The target is PTS sugar transporter subunit IIA from Anaerococcus.

Target sequence: MTELFDKDCIYVSDAKNKEDLFYYIYQKLLEKSFVKENFYEMILEREKNYPTGMDMSVVNPNLSNIAIPHTEPSTVNVTKIIPIKLKNSLKFNNMIEPDKEILVDFAFMILNKSGGEQTNILSQIMDFVTKTEDIGKMFESNDVDYIYNFIKEKF

Starting nanobody, numbered sequentially along the chain: QVQLQESGGGLVQAGDSLRLSCTTSGSDFSLMNLGWFRQAPGEEREFGASIDLLDVTKYADSVKGRFTISRDNAKNTVYLQMNSLKAEDTAVYYCAARQPFKPTPGGRFDYWGQGTQVTVSS

Here is the predicted structure of the unmutated complex.
Amino acid sequence: MTELFDKDCIYVSDAKNKEDLFYYIYQKLLEKSFVKENFYEMILEREKNYPTGMDMSVVNPNLSNIAIPHTEPSTVNVTKIIPIKLKNSLKFNNMIEPDKEILVDFAFMILNKSGGEQTNILSQIMDFVTKTEDIGKMFESNDVDYIYNFIKEKF
Amino acid sequence: QVQLQESGGGLVQAGDSLRLSCTTSGSDFSLMNLGWFRQAPGEEREFGASIDLLDVTKYADSVKGRFTISRDNAKNTVYLQMNSLKAEDTAVYYCAARQPFKPTPGGRFDYWGQGTQVTVSS
């Protein structure tokens, strides 16, 4: 398994908006010392100004939309990808068309301490979500072990 | 810093086809939004076509059905295939790029090539 994923940092959330989602995940990551105290305000501000929602229907019309929230390296202590299943669809704005709202059911939150690996991490996520057979089954799963094993096998 | 270089322009006859290429010497090409714009003498630069990181394409109405944007990530190259060329397609064609993960406000293209002249004679 790559160092990018931590089995204990795969979440299933019942948050009803992205602000509550980010706060919940922030608390979990802060407890692990993966992020600094300013992480929540910084990721919320970044998402507002530079949305990360992705309309996956262009890949396959039956796929859930995703988001890839992230913020400044100065707010994090590790380099990790945090998969998050959203039990409630959450409104995000489209990265490519920022005025357009989309409903997101799965997120990959990126922590990137160095900043120098950002392009490689983003490219790996993009390849994974656009080219992996049965990726929709992972997006629909509320089973953390299933999600982890799918990533371990296919990422 | 992203550098863009267009090629493939020239003089052609109305009805002909021409393929423009644009190469990058910079950042990760596969994550960019890429576009072709054009500017006729005395006119404002106008949108022609774009392709995003998910390979979704958009076209100006004036070129739909005649122009095709595509890219080859292995060659860091975006193409504009121009078919059924008309005299009104005469312009300098500019390649443009935007990095969505380092965006500017309003989704504007950040990096521009020097342009390549396309002249369509009747």
């Amino acid at each position: 398994m790559t160092e990018l994923f931590d089995k204990d940092c795969i979440y299933v959330s019942d948050a009803k908006n992205k602000e509550d989602l980010f706060y919940y995940i922030y608390q979990k990551l802060l407890e692990k010392s993966f992020v600094k105290e300013n992480f929540y305000e910084m990721i919320l501000e970044r998402e507002k100004n530079y949305p990360t929602g992705m309309d996956m229907s262009v890949v396959n019309p039956n796929l859930s939309n995703i988001a890839i929230p992230h913020t400044e390296p100065s707010t994090v202590n590790v380099t990790k990808i945090i998969p998050i299943k959203l039990k409630n669809s959450l409104k995000f704005n489209n990265m490519i068309e920022p005025d357009k709202e989309i409903l997101v059911d799965f997120a990959f939150m990126i922590l990137n301490k160095s900043g120098g690996e950002q392009t490689n991490i983003l490219s790996q996520i993009m390849d994974f979500v656009t080219k992996t057979e049965d990726i929709g089954k992972m997006f629909e799963s509320n089973d953390v072990d299933y999600i982890y094993n799918f990533i371990k096998e296919k990422f | 810093q992203v550098q863009l270089q267009e090629s493939g322009g020239g003089l052609v006859q109305a009805g002909d086809s021409l393929r423009l290429s644009c190469t990058t010497s910079g950042s990760d090409f596969s994550l960019m939004n890429l576009g072709w714009f054009r500017q006729a003498p005395g006119e404002e630069r106008e949108f022609g076509a774009s392709i995003d990181l998910l390979d979704v394409t958009k076209y100006a109405d004036s070129v739909k059905g005649r122009f095709t944007i595509s890219r080859d990530n292995a060659k860091n190259t975006v193409y504009l295939q121009m078919n059924s060329l008309k005299a009104e397609d005469t312009a300098v064609y500019y390649c443009a790029a935007r990095q969505p993960f380092k965006p500017t406000p309003g989704g504007r293209f950040d990096y521009w090539g020097q342009g390549t002249q396309v002249t369509v004679s009747s």

Every structure and binding outcome here comes from computation, and nothing has been measured.

Step 1 makes the replacements D28N and K58H in the starting design, and predicted binding is weaker. Before the change, binder Asp28 rests against target Thr119, and binder Lys58 forms a salt bridge with target Glu97. A shorter, mostly neutral histidine would struggle to keep that bridge, but the variant has no reliable pose to confirm this. The starting design remains the current lead.

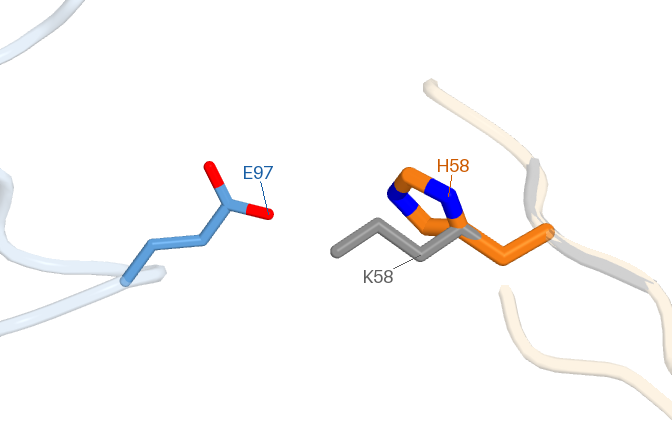
K58H near target Glu97, with the variant laid onto the earlier pose, the old side chain gray, the new one orange and target residues blue. Here and below, any dashes link polar atoms that lie close in one sampled model; some don't hold up in repeat predictions, and the text doesn't count them.

Step 2, L31I with P103G, leaves predicted affinity about the same. In CDR1, Ile31 keeps leucine's contacts with target Thr119 and Leu122 and adds Ser123. In CDR3, Gly103 trades proline's packing against target Tyr50 for a backbone hydrogen bond to it. Binder Leu53 and Pro105 also reach target Met95 and Tyr50, respectively, but neither replacement is kept.

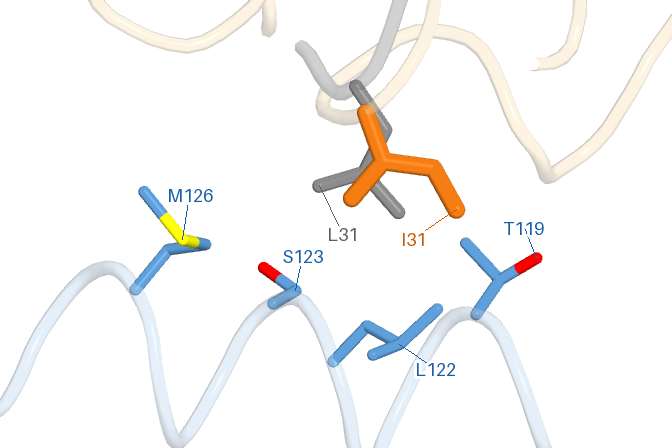
L31I with target Thr119, Leu122, Ser123 and Met126.

In step 3, L53M and F101M lower predicted affinity. The current lead's Leu53 touches target Ile96 and Met126, while its Phe101 sits against target Ile68, Met95 and Leu122 and hydrogen-bonds through its backbone to Arg46. Flexible methionines may fill these greasy sites less well, though the variant cannot be placed with confidence.

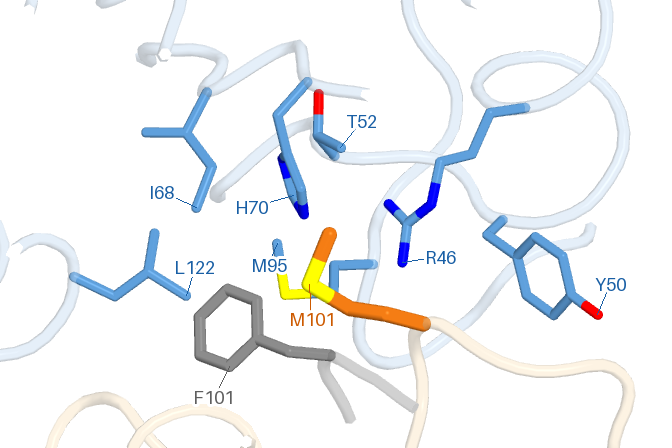
F101M among target Arg46, Tyr50, Thr52, Ile68, His70, Met95 and Leu122.

Step 4 pairs D28L with F101Y and gives weaker predicted binding, again without a dependable pose. Leucine removes the charge beside target Thr119, and tyrosine brings a hydroxyl to the nonpolar site of binder Phe101. Burying that hydroxyl could be costly, but the two effects cannot be separated.

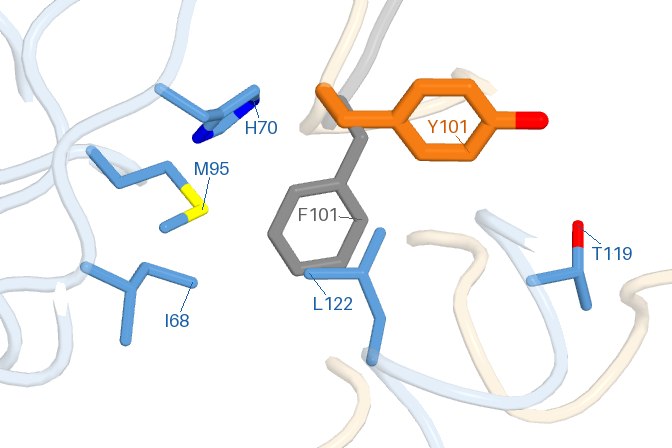
F101Y, laid onto the earlier pose, with target Ile68, His70, Met95, Thr119 and Leu122.

Step 5 introduces N33I and P103K, and predicted affinity is much higher. Binder Asn33 only grazes target Ile96, whereas Ile33 settles against it. Binder Lys103 keeps proline's contact with target Tyr50, lies along Arg46 and forms a salt bridge with Glu72, which plausibly offsets Arg46's nearby positive charge. Binder Arg98 gains a hydrogen bond to the target's Ile96 backbone, and binder Leu53 exchanges target Met126 for Met95. The pair shares the credit, and this variant becomes the current lead.

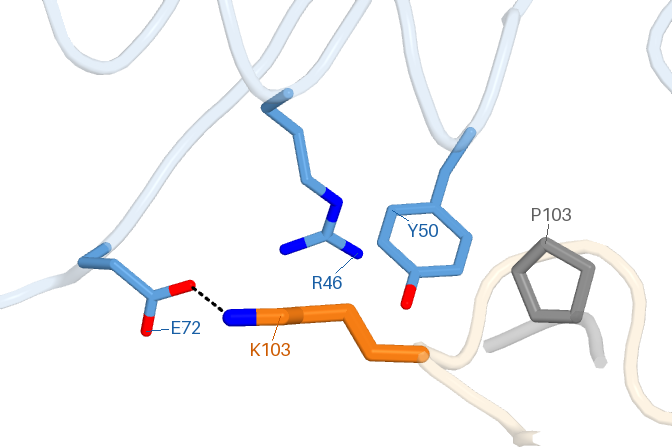
P103K with target Arg46, Tyr50 and Glu72, the old binder laid onto the new pose.

With R98W and D110P in step 6, predicted affinity is essentially unchanged. Binder Arg98 hydrogen-bonds to the backbone of target Met95 and Ile96, and Trp98 substitutes packing against Ile96, perhaps an even trade. Binder position 110 has no stable target contact in either form. Binder Leu31 and Leu53 lose target Met126 and Ile96, respectively, and the current lead stays.

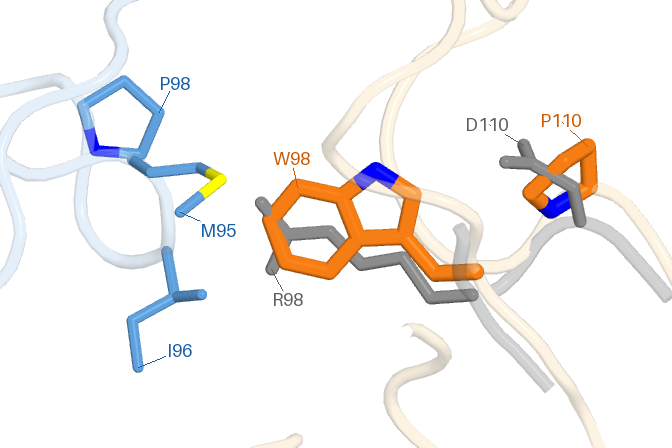
R98W and D110P with target Met95, Ile96 and Pro98.

Step 7 combines R98W with M32L, and predicted binding weakens. The tryptophan makes the same trade and the same contacts are lost, but binder Asp28 also leaves target Thr119. Neither residue at binder position 32 holds a target contact, so any effect there is probably indirect, perhaps through the shape of CDR1.

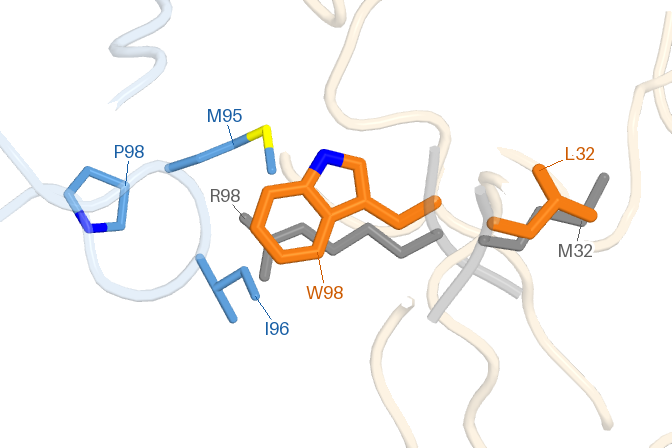
R98W and M32L with target Met95, Ile96 and Pro98.

Predicted affinity is far lower in step 8, after I33V, D52G and L54S. The smaller Val33 and Gly52 of the binder no longer hold target Ile96. Binder Leu54 lies against target Met54 and Val58, but Ser54 merely brushes Thr119 in a different pose. Removing so much side-chain bulk probably leaves the hydrophobic surface poorly covered.

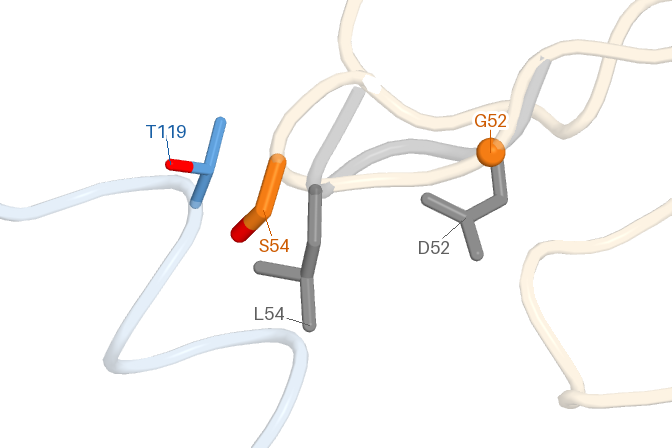
L54S and D52G with target Thr119, the old binder laid onto the new pose.

Step 9 applies M32L, D55N and R108E, making predicted binding much weaker. None of these binder positions has a lasting target contact before or after, so direct contacts do not explain the result. Elsewhere, binder Leu31, Ile33 and Lys58 lose target Met126, Ile96 and the Glu97 salt bridge, respectively. New contacts from binder Ser30, Leu54 and Lys102 to target Ser123, Met126 and Tyr50 apparently fail to compensate.

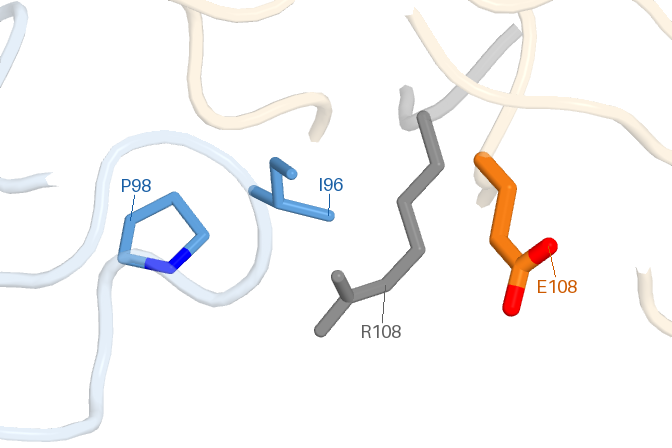
R108E with target Ile96 and Pro98.

In step 10, L31G, I33Q and P100L sharply lower predicted affinity, and no trustworthy pose emerges. Glycine removes the binder side chain that covers target Thr119, Leu122 and Met126, and glutamine puts a polar group where the current lead meets target Ile96. Leucine removes the rigid proline that rests on target Met95. Any of these could contribute.

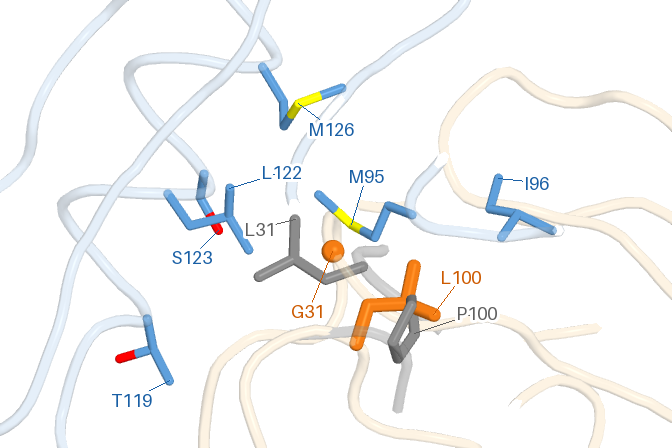
L31G and P100L with target Met95, Ile96, Thr119, Leu122, Ser123 and Met126.

Step 11, D28Y with P100H, also yields far weaker predicted binding and an uncertain pose. Larger rings replace the binder residues touching target Thr119 and Met95. Together with step 10, this suggests that Pro100 helps shape CDR3, although it is never replaced alone.

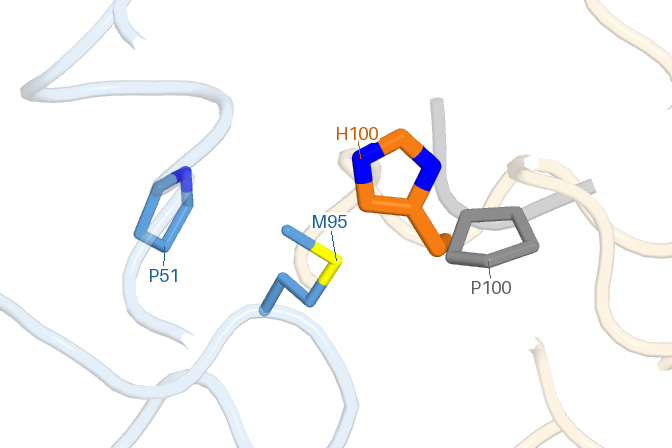
P100H with target Pro51 and Met95.

For I33H, L54G and K103T in step 12, predicted affinity is much lower. The binder adopts a different pose in which His33 loses target Ile96, and Gly54 leaves target Met54 and Val58 for a faint touch on Thr119. Binder Thr103, short and uncharged, gives up target Arg46, Tyr50 and Glu72 and only skims Thr130 and Lys131. Several separate anchors thus disappear together.

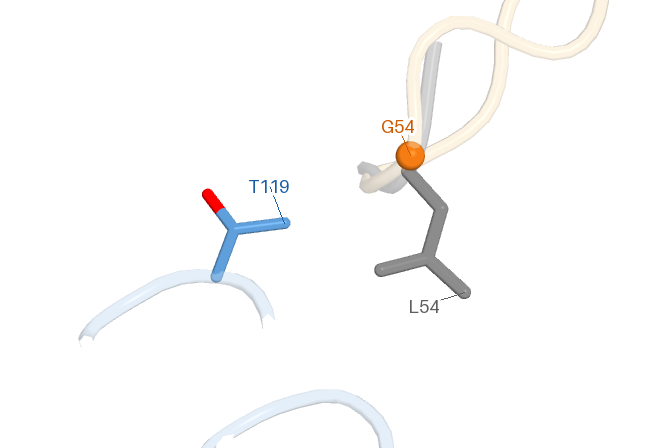
L54G with target Thr119, the old binder laid onto the new pose.

Step 13 makes I33K and K103Y, and predicted binding is far weaker. The variant has no reliable placement, but the chemistry suggests two problems. Binder Lys33 brings a charge to the site facing hydrophobic target Ile96, and binder Tyr103 cannot form the salt bridge with target Glu72.

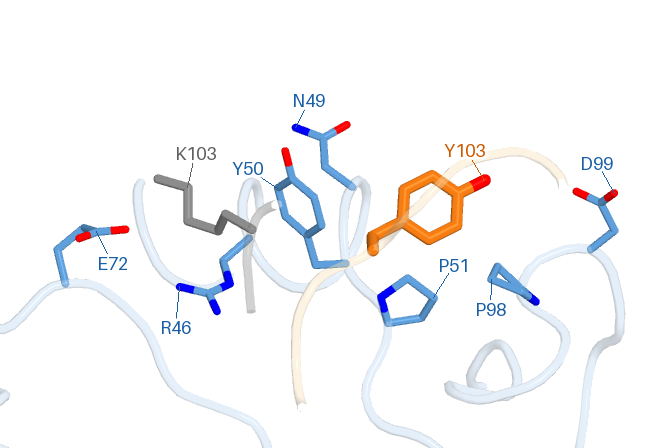
K103Y, laid onto the earlier pose, with target Arg46, Asn49, Tyr50, Pro51, Glu72, Pro98 and Asp99.

Step 14 combines D52T, R98W and Q99N, and predicted affinity is higher. Binder Thr52 keeps aspartate's contact with target Ile96 without the charge, which may suit that nonpolar neighbor. Binder Trp98 again trades backbone hydrogen bonds for packing on Ile96, but binder Arg108 now bonds to that residue's backbone. Binder position 99 stays without a stable contact, and binder Leu53 loses target Met95 and Ile96. Since R98W brings no gain in steps 6 and 7, the benefit seems to depend on its companions. All three replacements enter the current lead.

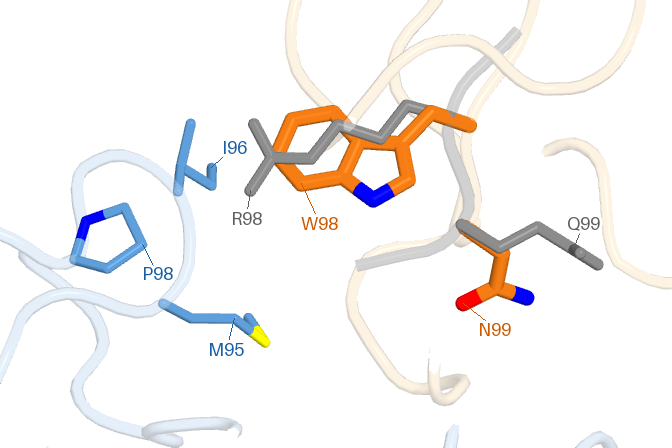
R98W and Q99N with target Met95, Ile96 and Pro98.

In step 15, D28Y, T52S and F101Y give much lower predicted affinity and no credible pose. Binder Asp28 has only a marginal contact with target Thr119 to lose, while Ser52 lacks threonine's methyl group beside target Ile96. As in step 4, binder Tyr101 adds a hydroxyl where phenylalanine meets target Met95 and Leu122, though both steps also alter binder position 28.

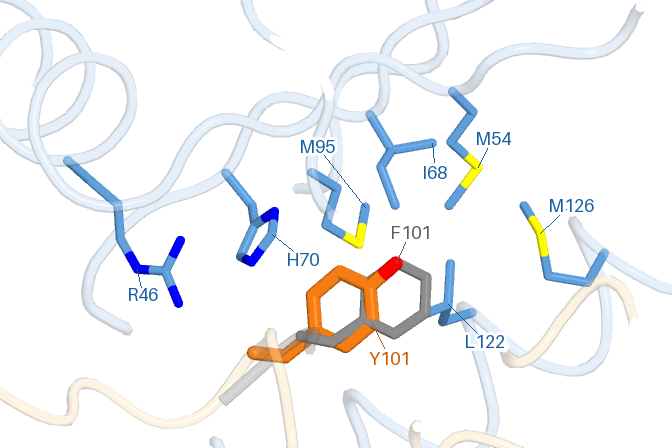
F101Y with target Arg46, Met54, Ile68, His70, Met95, Leu122 and Met126.

Predicted binding is far weaker with L31Y, T52W and L54E in step 16. The pose shifts, and binder Tyr31 leaves target Thr119 and Leu122, keeps Met126, reaches Ser123 and hydrogen-bonds to Asp127. Binder Trp52 spreads from target Ile96 onto Met54 and Met95, but binder Glu54 loses leucine's hold on target Met54, Val58 and Val59. The large rings may displace the binder, and a carboxylate is a poor match for that hydrophobic patch.

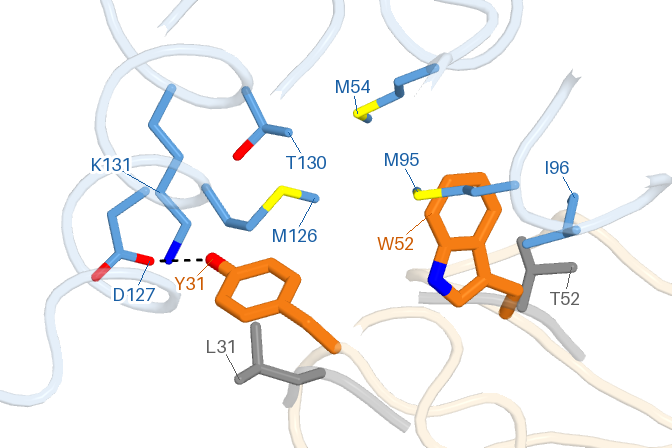
L31Y and T52W with target Met54, Met95, Ile96, Met126, Asp127, Thr130 and Lys131.

Step 17, L31I with K103M, lowers predicted affinity. Binder Ile31 keeps target Thr119 and Leu122 but exchanges Met126 for Ser123. Binder Met103 still lies against target Arg46 and Tyr50, shedding both the like-charge pairing and the Glu72 salt bridge. Binder Asp28 gains a hydrogen bond to target Thr119, and binder Leu53 regains target Met126. Because L31I appears tolerated in step 2, the lost bridge is the likelier cause, and the current lead stays.

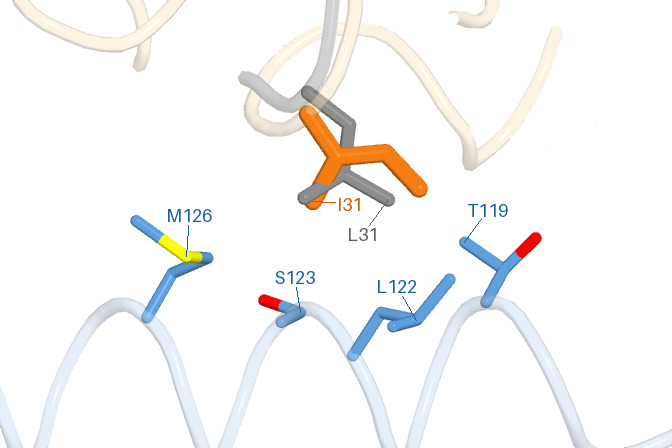
L31I with target Thr119, Leu122, Ser123 and Met126.

The best design is the step 14 variant, carrying N33I, D52T, R98W, Q99N and P103K. Its interface is modelled with confidence, and its predicted affinity is much higher than the starting design's.

Final sequence: QVQLQESGGGLVQAGDSLRLSCTTSGSDFSLMILGWFRQAPGEEREFGASITLLDVTKYADSVKGRFTISRDNAKNTVYLQMNSLKAEDTAVYYCAAWNPFKKTPGGRFDYWGQGTQVTVSS

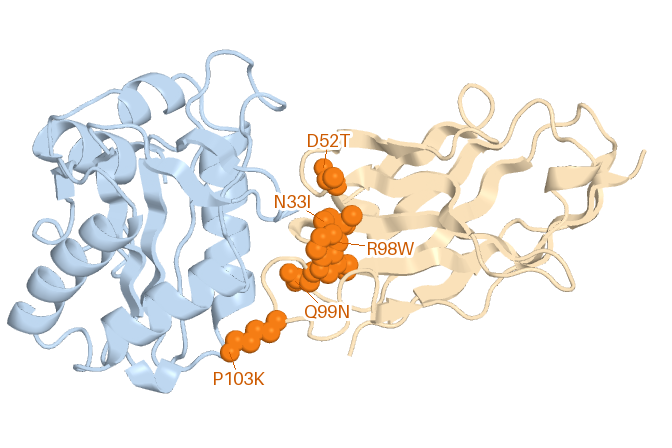
The final complex, with the target pale blue, the binder pale orange and side chains that differ from the start as orange spheres.

The predictions favor a largely hydrophobic interface centered on target Met95 and Ile96. Binder Ile33, Thr52 and Trp98 gather around Ile96 while Arg108 bonds to its backbone. Binder Pro100 and Phe101 cover Met95, with Phe101 also touching target Leu122 and bonding through its backbone to Arg46. Medium aliphatic side chains suit the flanks: binder Leu31 on target Thr119, Leu122 and Met126, and binder Leu54 and Val56 on the target loop around Val58. Binder Lys58 and Lys103 supply long, positive side chains for target Glu97 and Glu72.

Since replacements always come in groups, the cautions apply to combinations. The predictions disfavor those that shrink or add polarity to binder positions 33 and 54, replace Pro100 or Phe101, put large rings at 31 and 52, or remove the lysines at 58 and 103 that form the salt bridges.